Interviewer: What surface does the binder cover?

Designer: A stretch of helices, strand and loops, with both charged and nonpolar side chains, on an NADPH-dependent FMN reductase-like domain-containing protein from Actinomycetes. The structures and outcomes here are all computed, with no measured affinities behind them.

Interviewer: The target sequence is: MLMLVGSLRAGSWTRELVDTVPGLLPAGVEATAYDGLGDLPHYDQDLDGDAAPASVLAFREALRSADALVVATPEYNGSIPGVLKNAIDWASRPRGAAPIDGLPAAVLSVSPSPRGAQWAREDLVKVLRVAGAQPLEDALGVATVHEAVVDGAITDADVEAALRLLVGRLVAAGRERQAA

The starting antibody Fv is: VH: EVKLHQSGAELVNPGASVKISCKAPGYLSLFYPTEWVKQRPGHGLEWIGEILPLRGIANYNEKFKDKATFTADTSSNTAYMQLSSLTSDDSAVYYCAKQPLRYWGQGTTVTVSS VL: DIELTQSPSSMYASLGERVTITCKASQDIFGRLNWFQQKPGKSPKTLIYHADMLKDGVPSRFSGSGSGQDYSLIISSLEFEDMGIYYCLQQGYDHNTFGGGTKLELK

In silico complex, binder last:
Amino acid sequence: MLMLVGSLRAGSWTRELVDTVPGLLPAGVEATAYDGLGDLPHYDQDLDGDAAPASVLAFREALRSADALVVATPEYNGSIPGVLKNAIDWASRPRGAAPIDGLPAAVLSVSPSPRGAQWAREDLVKVLRVAGAQPLEDALGVATVHEAVVDGAITDADVEAALRLLVGRLVAAGRERQAA
Amino acid sequence: EVKLHQSGAELVNPGASVKISCKAPGYLSLFYPTEWVKQRPGHGLEWIGEILPLRGIANYNEKFKDKATFTADTSSNTAYMQLSSLTSDDSAVYYCAKQPLRYWGQGTTVTVSS
Amino acid sequence: DIELTQSPSSMYASLGERVTITCKASQDIFGRLNWFQQKPGKSPKTLIYHADMLKDGVPSRFSGSGSGQDYSLIISSLEFEDMGIYYCLQQGYDHNTFGGGTKLELK
């Protein structure tokens, strides 16, 4: 399982929530956070070939090695952050052989506000589907995230139950893909 | 098709309160806010507000801020709307739904006697 | 609050006719508009979300369009089962708002 966090800021609420995910996984499932999204150049079709930048090649290989994807996002301007969209642009190519093709994905959004970044969550599901991934139909929003995670631990039992359910569905989808 | 289950019809006196329940499958209760909608006989739909399943945060239409109170019990997968200080204008069918109004309850008829 | 104005408030149409229902917002709602159908005595049913996304299981004769403040629901060829009341809903702000509804009746 590979985890993408749509925030570059150290100590972000998005990252704090995602860091709780490994502790929720069933036995035999590993999770790796990808830390290199900020190292990806802006998507440029002229750079996208046999001589693609090393950061892009490393990212694509991480995706090819993954059985499932967790994508977590805050909301910027009613949508996902540019750094996350850029990563997905690189992940969706080459067409017909993209590393994101058919990859099961769980979407979660976080916000200090009441709606839990609803618009970014909805847009991210759409973006992942168009890019060729297999996002879960249901995505999770965590409102007032600063109250739900304290000192690296989920303090809200309902948030923990929701994350366990989301992750459980993702693991099941990843296993079905392997079996196909 | 997934359906939400609402409590039964209510006949109530003016000035009283009523509490309507809305039960959903567990994953819907955790993933989606419960939204509440009013429809008076012969009228359109009115959005009353919503309650977020995680954290219990309620967001009310200003028109209903002093009329409706939302609560939720995630252990029973049930959301509630209490309507207070009932008048004849509160006689309506009330629906619950899951955001973004994707799954609907069957409706609860509230009749305020005169 | 954001006001939604639906037009027409009611209409008659013949089977096979192309039907257009409009929804105008008092300000930009950024494409965050849904369309619903309600038959007598029934709960509303979602047809379109995000202005133009057809919900699974909804017949392809339904479509949505629009942006900014101006949105439309189109039934390309009216069927008998399409009679009922149609509502729009905006979700572009903290509080949602329904339109006033459009009653669609056979001829």
């Amino acid at each position: 399982m590979l985890m993408l966090v749509g925030s570059l800021r150290a100590g972000s609420w998005t990252r704090e929530l995602v860091d709780t995910v490994p502790g929720l996984l069933p036995a035999g499932v590993e999770a790796t956070a990808y830390d290199g999204l900020g190292d990806l150049p802006h998507y440029d079709q002229d750079l996208d070939g046999d001589a693609a930048p090393a950061s892009v090649l490393a990212f694509r290989e991480a995706l090819r090695s993954a059985d499932a994807l967790v994508v977590a996002t805050p909301e910027y301007n009613g949508s996902i952050p540019g750094v996350l969209k850029n990563a997905i642009d690189w992940a969706s190519r080459p067409r017909g052989a993209a590393p994101i093709d058919g990859l099961p994905a769980a979407v979660l959004s976080v916000s200090p506000s009441p709606r839990g970044a609803q618009w970014a969550r909805e847009d991210l599901v759409k973006v992942l589907r168009v890019a060729g991934a297999q996002p879960l139909e249901d995505a999770l929003g965590v409102a007032t995230v600063h109250e739900a995670v304290v000192d690296g631990a989920i303090t809200d039992a309902d948030v923990e139950a929701a994350l366990r359910l989301l992750v459980g569905r993702l693991v099941a989808a990843g296993r079905e893909r392997q079996a196909a | 098709e997934v359906k939400l289950h609402q409590s039964g019809a209510e006949l109530v006196n003016p000035g009283a309160s009523v509490k309507i329940s809305c039960k959903a499958p567990g994953y819907l209760s955790l993933f989606y806010p419960t939204e509440w909608v009013k429809q008076r006989p012969g009228h359109g739909l009115e959005w009353i507000g919503e309650i977020l399943p995680l954290r219990g945060i309620a967001n009310y239409n200003e028109k209903f801020k002093d009329k409706a109170t939302f609560t939720a019990d995630t252990s029973s997968n049930t959301a509630y709307m209490q309507l207070s200080s009932l008048t004849s204008d509160d006689s309506a069918v009330y629906y619950c739904a899951k955001q973004p109004l994707r799954y609907w309850g069957q409706g609860t008829t509230v009749t305020v006697s005169s | 609050d954001i006001e939604l104005t639906q037009s027409p408030s009611s209409m008659y149409a013949s089977l096979g006719e192309r039907v257009t229902i409009t929804c105008k917002a008092s300000q930009d709602i950024f494409g965050r508009l849904n369309w619903f159908q309600q038959k007598p005595g029934k709960s509303p049913k979602t047809l379109i979300y995000h202005a133009d996304m057809l919900k699974d299981g909804v017949p392809s004769r339904f479509s949505g369009s629009g942006s900014g403040q101006d949105y439309s629901l189109i039934i390309s060829s009216l069927e008998f089962e399409d009679m009922g009341i149609y509502y729009c809903l905006q979700q572009g702000y903290d509080h949602n708002t329904f339109g006033g509804g459009t009653k669609l009746e056979l001829k």

How are residues named?

Designer: Binder residues carry HC or LC, for heavy or light chain, and are numbered sequentially along each. All others are the target's.

Interviewer: Step one combines HC Phe31Val, HC Glu50Asp and LC Arg32Ile. What do the original residues touch?

Designer: HC Phe31, in CDR-H1, packs against Leu140, Ala162 and their neighbours. HC Glu50 pairs with Arg115, and LC Arg32 with Asp123. Predicted affinity decreases sharply, and no reliable pose emerges. Lost bulk and lost salt bridges could both contribute.

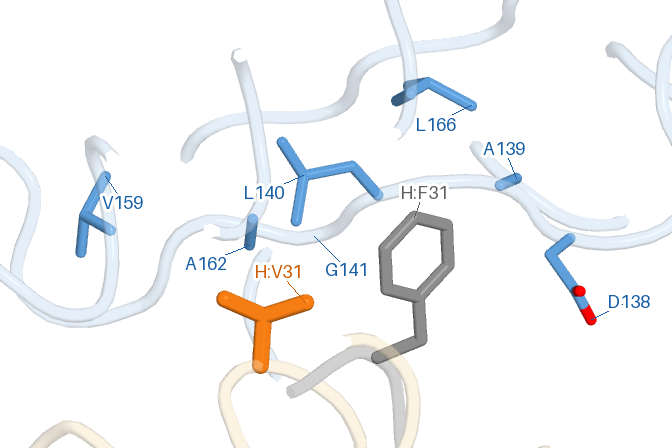
HC Phe31Val near Asp138, Leu140 and Ala162, with the old side chain gray, the new orange and the target blue. The close-ups each come from a single predicted structure, whose polar contacts are dashed; the description keeps to bonds found in a majority of the models.

Interviewer: What about HC Tyr27Ser?

Designer: This CDR-H1 tyrosine rests against Asp138 and Arg169. The predicted effect is neutral, so the starting design stays. Serine only grazes them, suggesting the ring adds little in this pose.

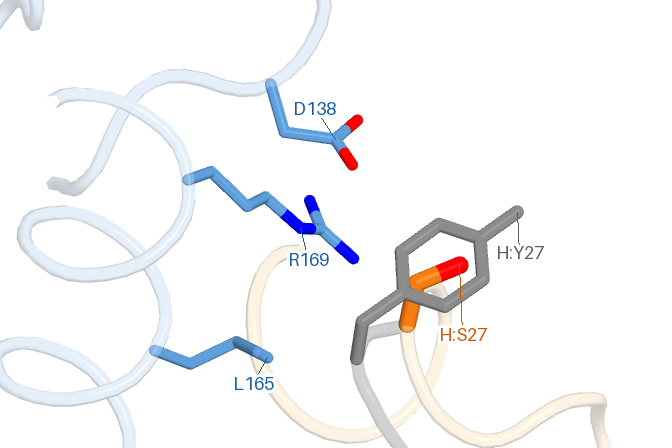
HC Tyr27Ser near Asp138, Leu165 and Arg169.

Interviewer: And HC Ile57Asn, HC Pro100Asn and LC Asn96Asp?

Designer: They originally pack against Pro114, graze Glu122 and hydrogen-bond to Arg115, respectively. The variant is level by the score and is not kept. HC Asn100 bonds to Gln118 and Glu122, and LC Asp96 pairs with Arg115, perhaps offsetting the lost Pro114 packing.

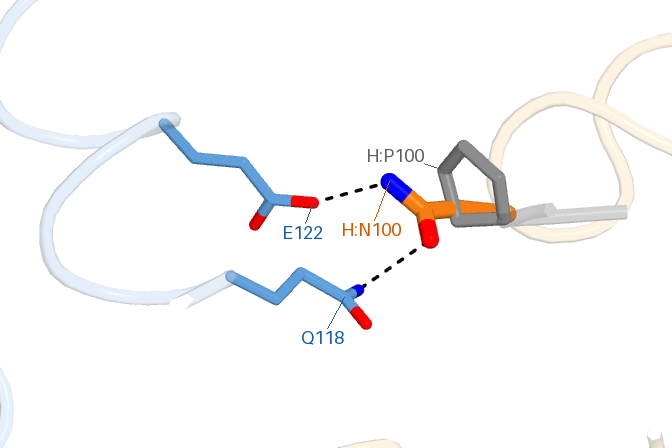
HC Pro100Asn near Gln118 and Glu122.

Interviewer: Next come HC Ser29Trp, HC Pro33Phe and HC Leu54Ile.

Designer: The first two, in CDR-H1, have no lasting contact, while HC Leu54 in CDR-H2 meets Asp158 and Val159. The set is predicted to improve binding and becomes the running best. HC Phe33 packs against Arg115, HC Trp29 brushes Asp138, and HC Ile54 retains Asp158. The pose shifts, letting HC Tyr27 hydrogen-bond to Asp158. The added rings may help, but this step cannot apportion credit.

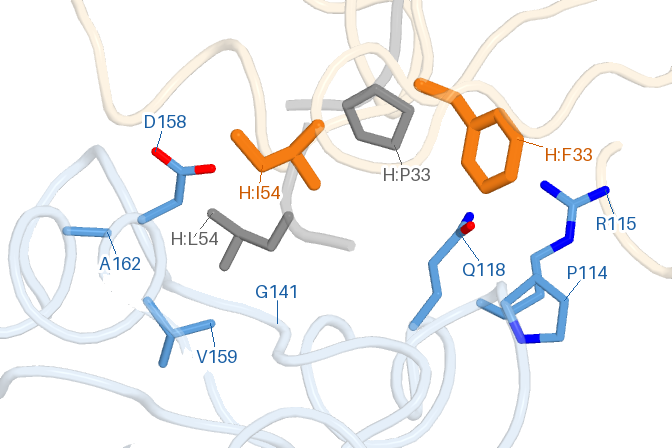
HC Leu54Ile and HC Pro33Phe near Arg115, Asp158 and Val159.

Interviewer: How do HC Phe31Tyr, HC Ile54Arg and LC Gly92Thr fare?

Designer: HC Phe31 now lies against Leu140, Asp158, Val159 and Ala162. HC Ile54 meets Asp158, and LC Gly92 skims Trp119. The predicted effect is strongly negative, with no dependable pose. Polar groups may fit these packing sites poorly.

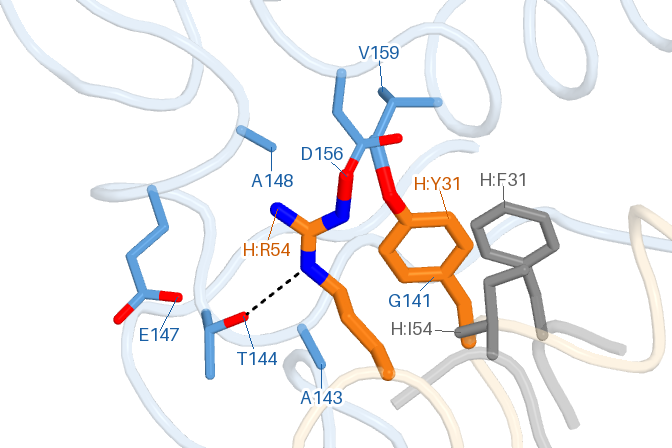
HC Phe31Tyr and HC Ile54Arg near Ala143, Asp156 and Val159.

Interviewer: Then HC Tyr32Gln, HC Pro100Val and LC Gln91Ser?

Designer: HC Tyr32 bonds to the Ala139 backbone. In the CDR3 loops, HC Pro100 grazes Glu122 and LC Gln91 grazes Trp119. Predicted affinity increases, making this the running best. HC Gln32 loses the bond, HC Val100 brushes Gln118 and Glu122, and LC Ser91 hydrogen-bonds to Trp119 through its backbone. A small side chain may ease that approach, though no mutation is isolated.

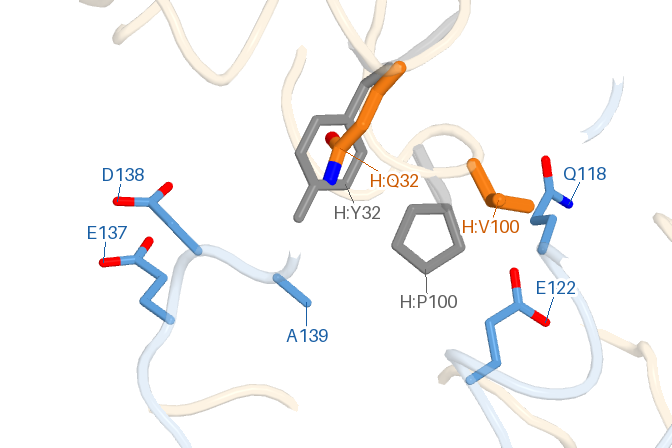
HC Tyr32Gln and HC Pro100Val near Gln118, Glu122 and Ala139.

Interviewer: What happens with HC Leu28Ile, LC Tyr49Ala and LC Ser91Asn?

Designer: HC Leu28 packs against Asp138, Ala162 and Leu165, framework LC Tyr49 skims Arg129, and LC Ser91 has its Trp119 bond. The variant is inferior by the score. HC Ile28 adds Leu166 and LC Asn91 bonds to Glu122, but LC Ala49 loses contact and HC Tyr27 releases the Asp158 backbone. The contacts give no clear explanation.

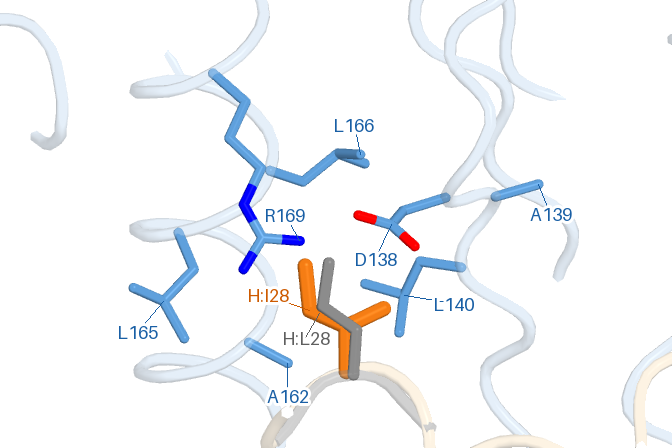
HC Leu28Ile near Ala162, Leu165 and Leu166.

Interviewer: Take HC Phe31Asn, LC Ser91Thr and LC Asp94Arg.

Designer: The originals supply packing around Leu140, the Trp119 bond and a salt bridge to Arg115. These mutations are predicted to impair binding severely. LC Thr91 keeps the bond, but HC Asn31 trades packing for a bond to the Ala143 backbone, and LC Arg94 barely reaches Arg115. Lost nonpolar contact and like-charge repulsion are plausible causes.

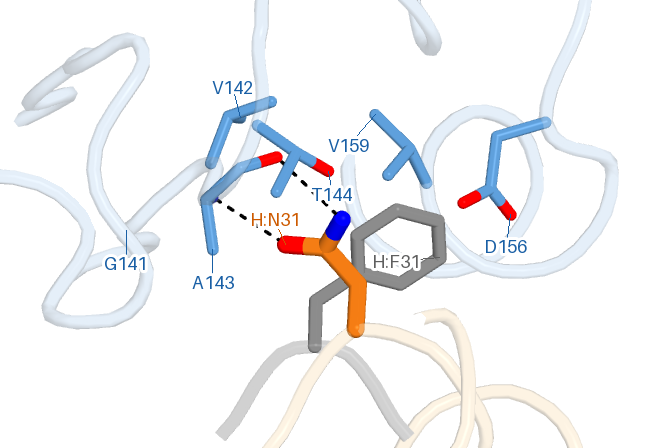
HC Phe31Asn near Ala143 and Val159, with the old binder laid onto the new pose.

Interviewer: And HC Trp29Ser, HC Val100Pro and LC Ser91Leu?

Designer: HC Trp29 brushes Asp138, HC Val100 brushes Gln118 and Glu122, and LC Ser91 bonds to Trp119. The predicted effect is negative. HC Pro100 packs against Glu122, but HC Ser29 loses contact and LC Leu91 loses the bond. Light-chain salt bridges to Glu122 and Arg115 also disappear, which may contribute.

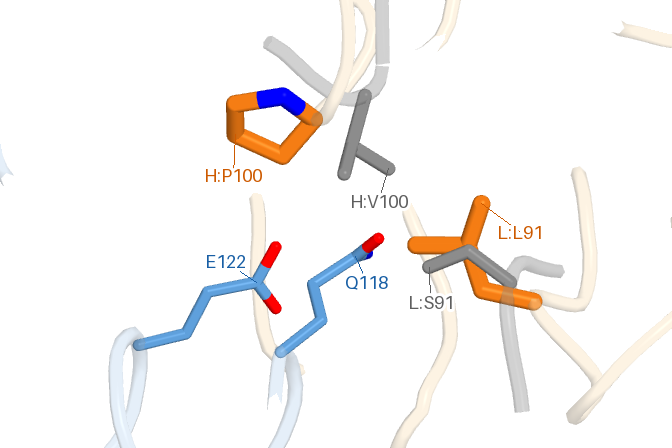
HC Val100Pro and LC Ser91Leu with Gln118 and Glu122.

Interviewer: What does HC Leu101Tyr do?

Designer: This CDR-H3 leucine has no stable target contact. The variant is superior by the score and becomes the running best. Tyrosine makes no lasting contact either, but neighbouring HC Val100 now packs against Gln118. The benefit may be indirect, through the loop's shape.

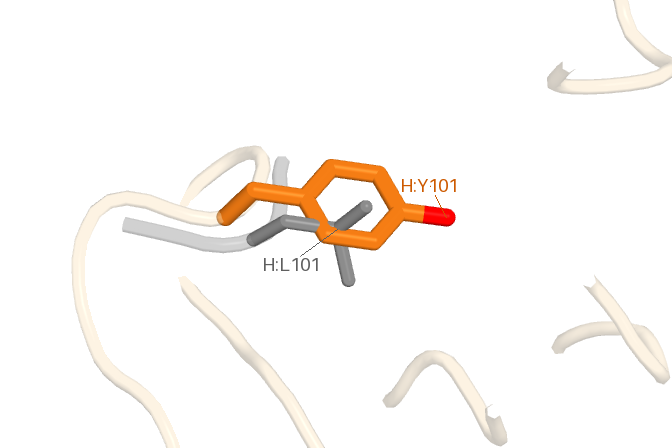
HC Leu101Tyr, with no target residue close enough to draw.

Interviewer: How about HC Arg55Asn, LC Asp56Tyr and LC Gly92Arg?

Designer: HC Arg55, in CDR-H2, bonds to Ala143 and Thr144 and pairs with Asp156. LC Asp56, in CDR-L2, pairs with Arg129, and LC Gly92 skims Trp119. Predicted affinity decreases. LC Arg92 packs against Trp119 and LC Tyr49 bonds to Arg129, apparently too little to replace the lost charge pairs.

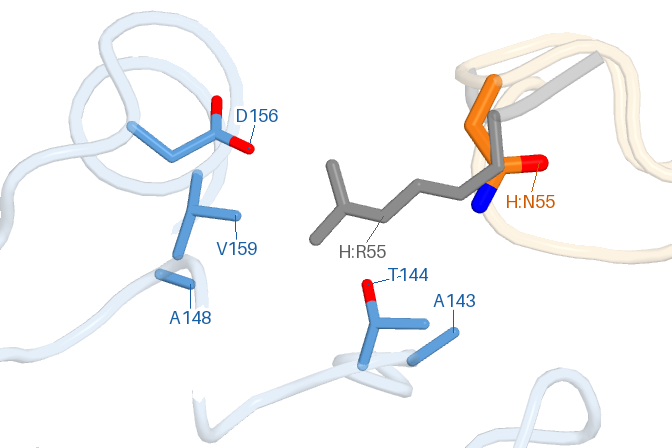
HC Arg55Asn near Ala143, Thr144 and Asp156.

Interviewer: Now HC Phe31Met, HC Ile54His and LC Arg32Asp.

Designer: The heavy-chain pair packs around Leu140 and Asp158. LC Arg32, in CDR-L1, bonds to the Gly78 and Trp119 backbones and pairs with Glu122 and Asp123. The variant is far inferior by the score, and its pose is uncertain. Aspartate would probably repel those acids, though the other mutations may share the blame.

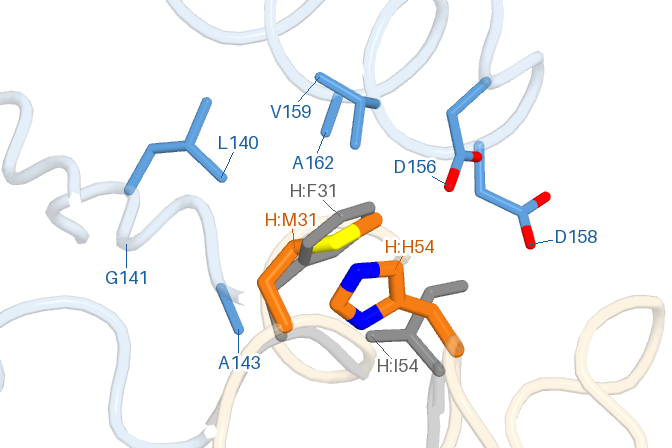
HC Phe31Met and HC Ile54His near Leu140, Asp158 and Val159.

Interviewer: What of HC Tyr27Arg, HC Tyr103Ile and LC Arg32Tyr?

Designer: HC Tyr27 bonds to Asp158 and packs along Ala161, Ala162 and Leu165. HC Tyr103 bonds to Glu137, and LC Arg32 holds the acidic pair. Predicted affinity decreases steeply. HC Arg27 only grazes Ala161, and HC Ile103 loses contact. LC Tyr32 keeps the backbone bonds and hydrogen-bonds to Asp123, but cannot form salt bridges. Any of these losses could matter.

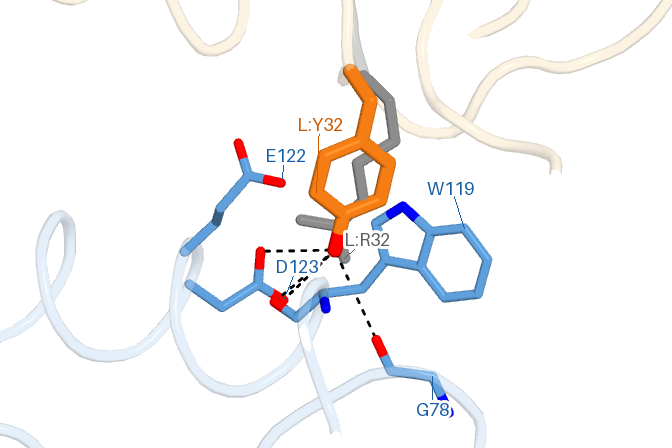
LC Arg32Tyr near Gly78, Trp119, Glu122 and Asp123.

Interviewer: And HC Phe33Glu alone?

Designer: The ring lies against Arg115. The mutation is predicted to impair binding. Glutamate merely brushes Pro114, Arg115 and Gln118, forming no salt bridge. Arginine's flat, charged end can pack well against a ring, which seems to suit this spot better than an opposite charge.

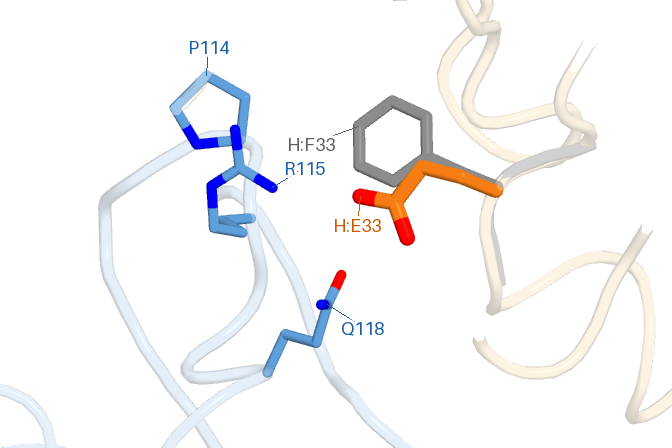
HC Phe33Glu near Pro114, Arg115 and Gln118.

Interviewer: What about HC Trp29Ser by itself?

Designer: In the running best, the tryptophan hydrogen-bonds to Asp138. The predicted effect is negative. Serine makes no lasting contact, probably because it is too short.

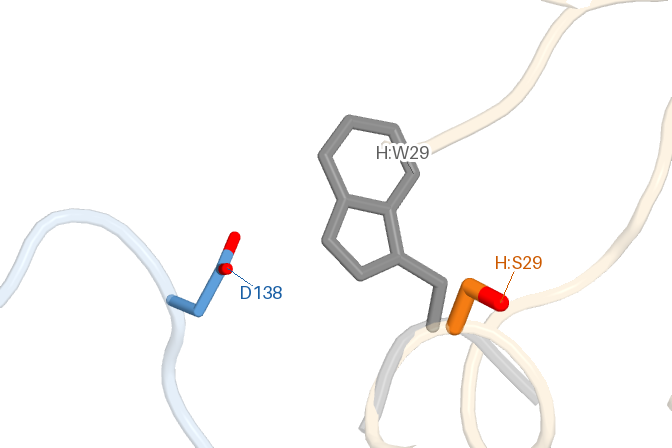
HC Trp29Ser near Asp138.

Interviewer: And HC Phe31Ile?

Designer: The ring spans Leu140, Asp158, Val159 and Ala162. Predicted affinity decreases. Isoleucine retains only Leu140, while HC Tyr27 and HC Leu28 lose contacts too. Being nonpolar seems insufficient, and the ring's reach and shape may support the whole loop.

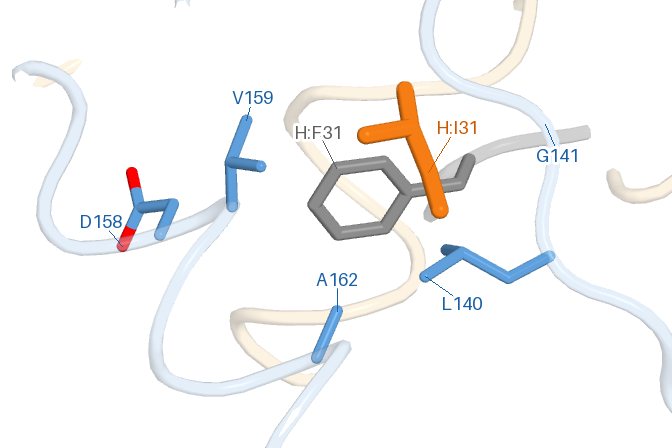
HC Phe31Ile near Leu140, Asp158, Val159 and Ala162.

Interviewer: How do HC Tyr27Phe, HC Leu52Gly and LC Tyr93Lys compare?

Designer: HC Tyr27 holds Asp158, HC Leu52 skims Pro114 and Ala143, and LC Tyr93 grazes Trp119. The predicted effect is strongly negative. LC Lys93 pairs with Glu75, but the pose shifts: HC Phe27 only brushes Asp138 and Arg169, HC Gly52 loses contact, and HC Leu28 loses packing. The missing hydroxyl may have helped anchor the loop, though it is not tested alone.

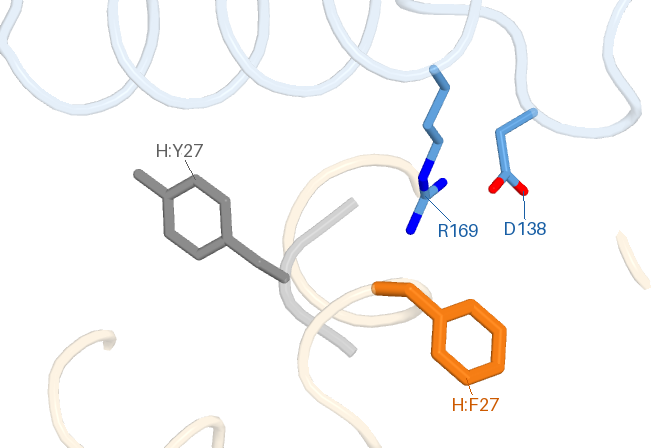
HC Tyr27Phe near Asp138 and Arg169, with the old binder laid onto the new pose.

Interviewer: Which design is best overall?

Designer: The one from step ten, far superior to the start by the score, with a confidently predicted interface. It carries HC Ser29Trp, HC Tyr32Gln, HC Pro33Phe, HC Leu54Ile, HC Pro100Val, HC Leu101Tyr and LC Gln91Ser.

Its sequence is: VH: EVKLHQSGAELVNPGASVKISCKAPGYLWLFQFTEWVKQRPGHGLEWIGEILPIRGIANYNEKFKDKATFTADTSSNTAYMQLSSLTSDDSAVYYCAKQVYRYWGQGTTVTVSS VL: DIELTQSPSSMYASLGERVTITCKASQDIFGRLNWFQQKPGKSPKTLIYHADMLKDGVPSRFSGSGSGQDYSLIISSLEFEDMGIYYCLQSGYDHNTFGGGTKLELK

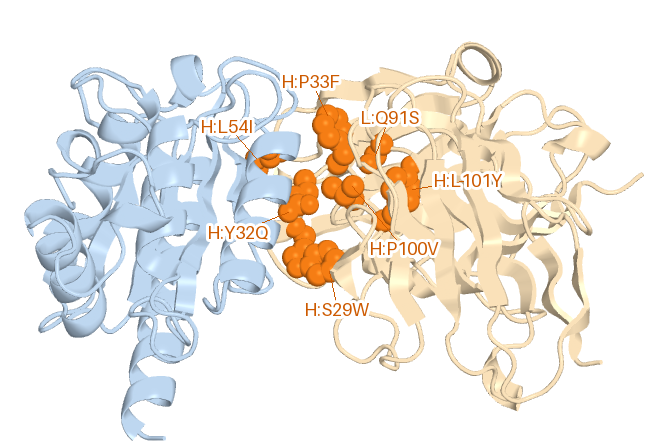
The whole final complex, target pale blue and binder pale orange, with side chains that differ from the start as orange spheres.

Interviewer: What does this target want from a binder?

Designer: The predictions favor large rings in CDR-H1: HC Phe31 over Leu140, Val159 and Ala162, HC Phe33 against Arg115, and HC Trp29 bonding to Asp138. HC Tyr101 appears to help indirectly.

With less certainty, since the mutations came in groups, they favor HC Tyr27 at Asp158, a small LC Ser91 beside Trp119, and matched charges. LC Arg32 faces Glu122 and Asp123, HC Arg55 faces Asp156, HC Glu50 and LC Asp94 face Arg115, and LC Asp56 faces Arg129.

They argue against replacing those CDR-H1 rings, removing or reversing those charges, and adding a contact at the expense of the surrounding packing.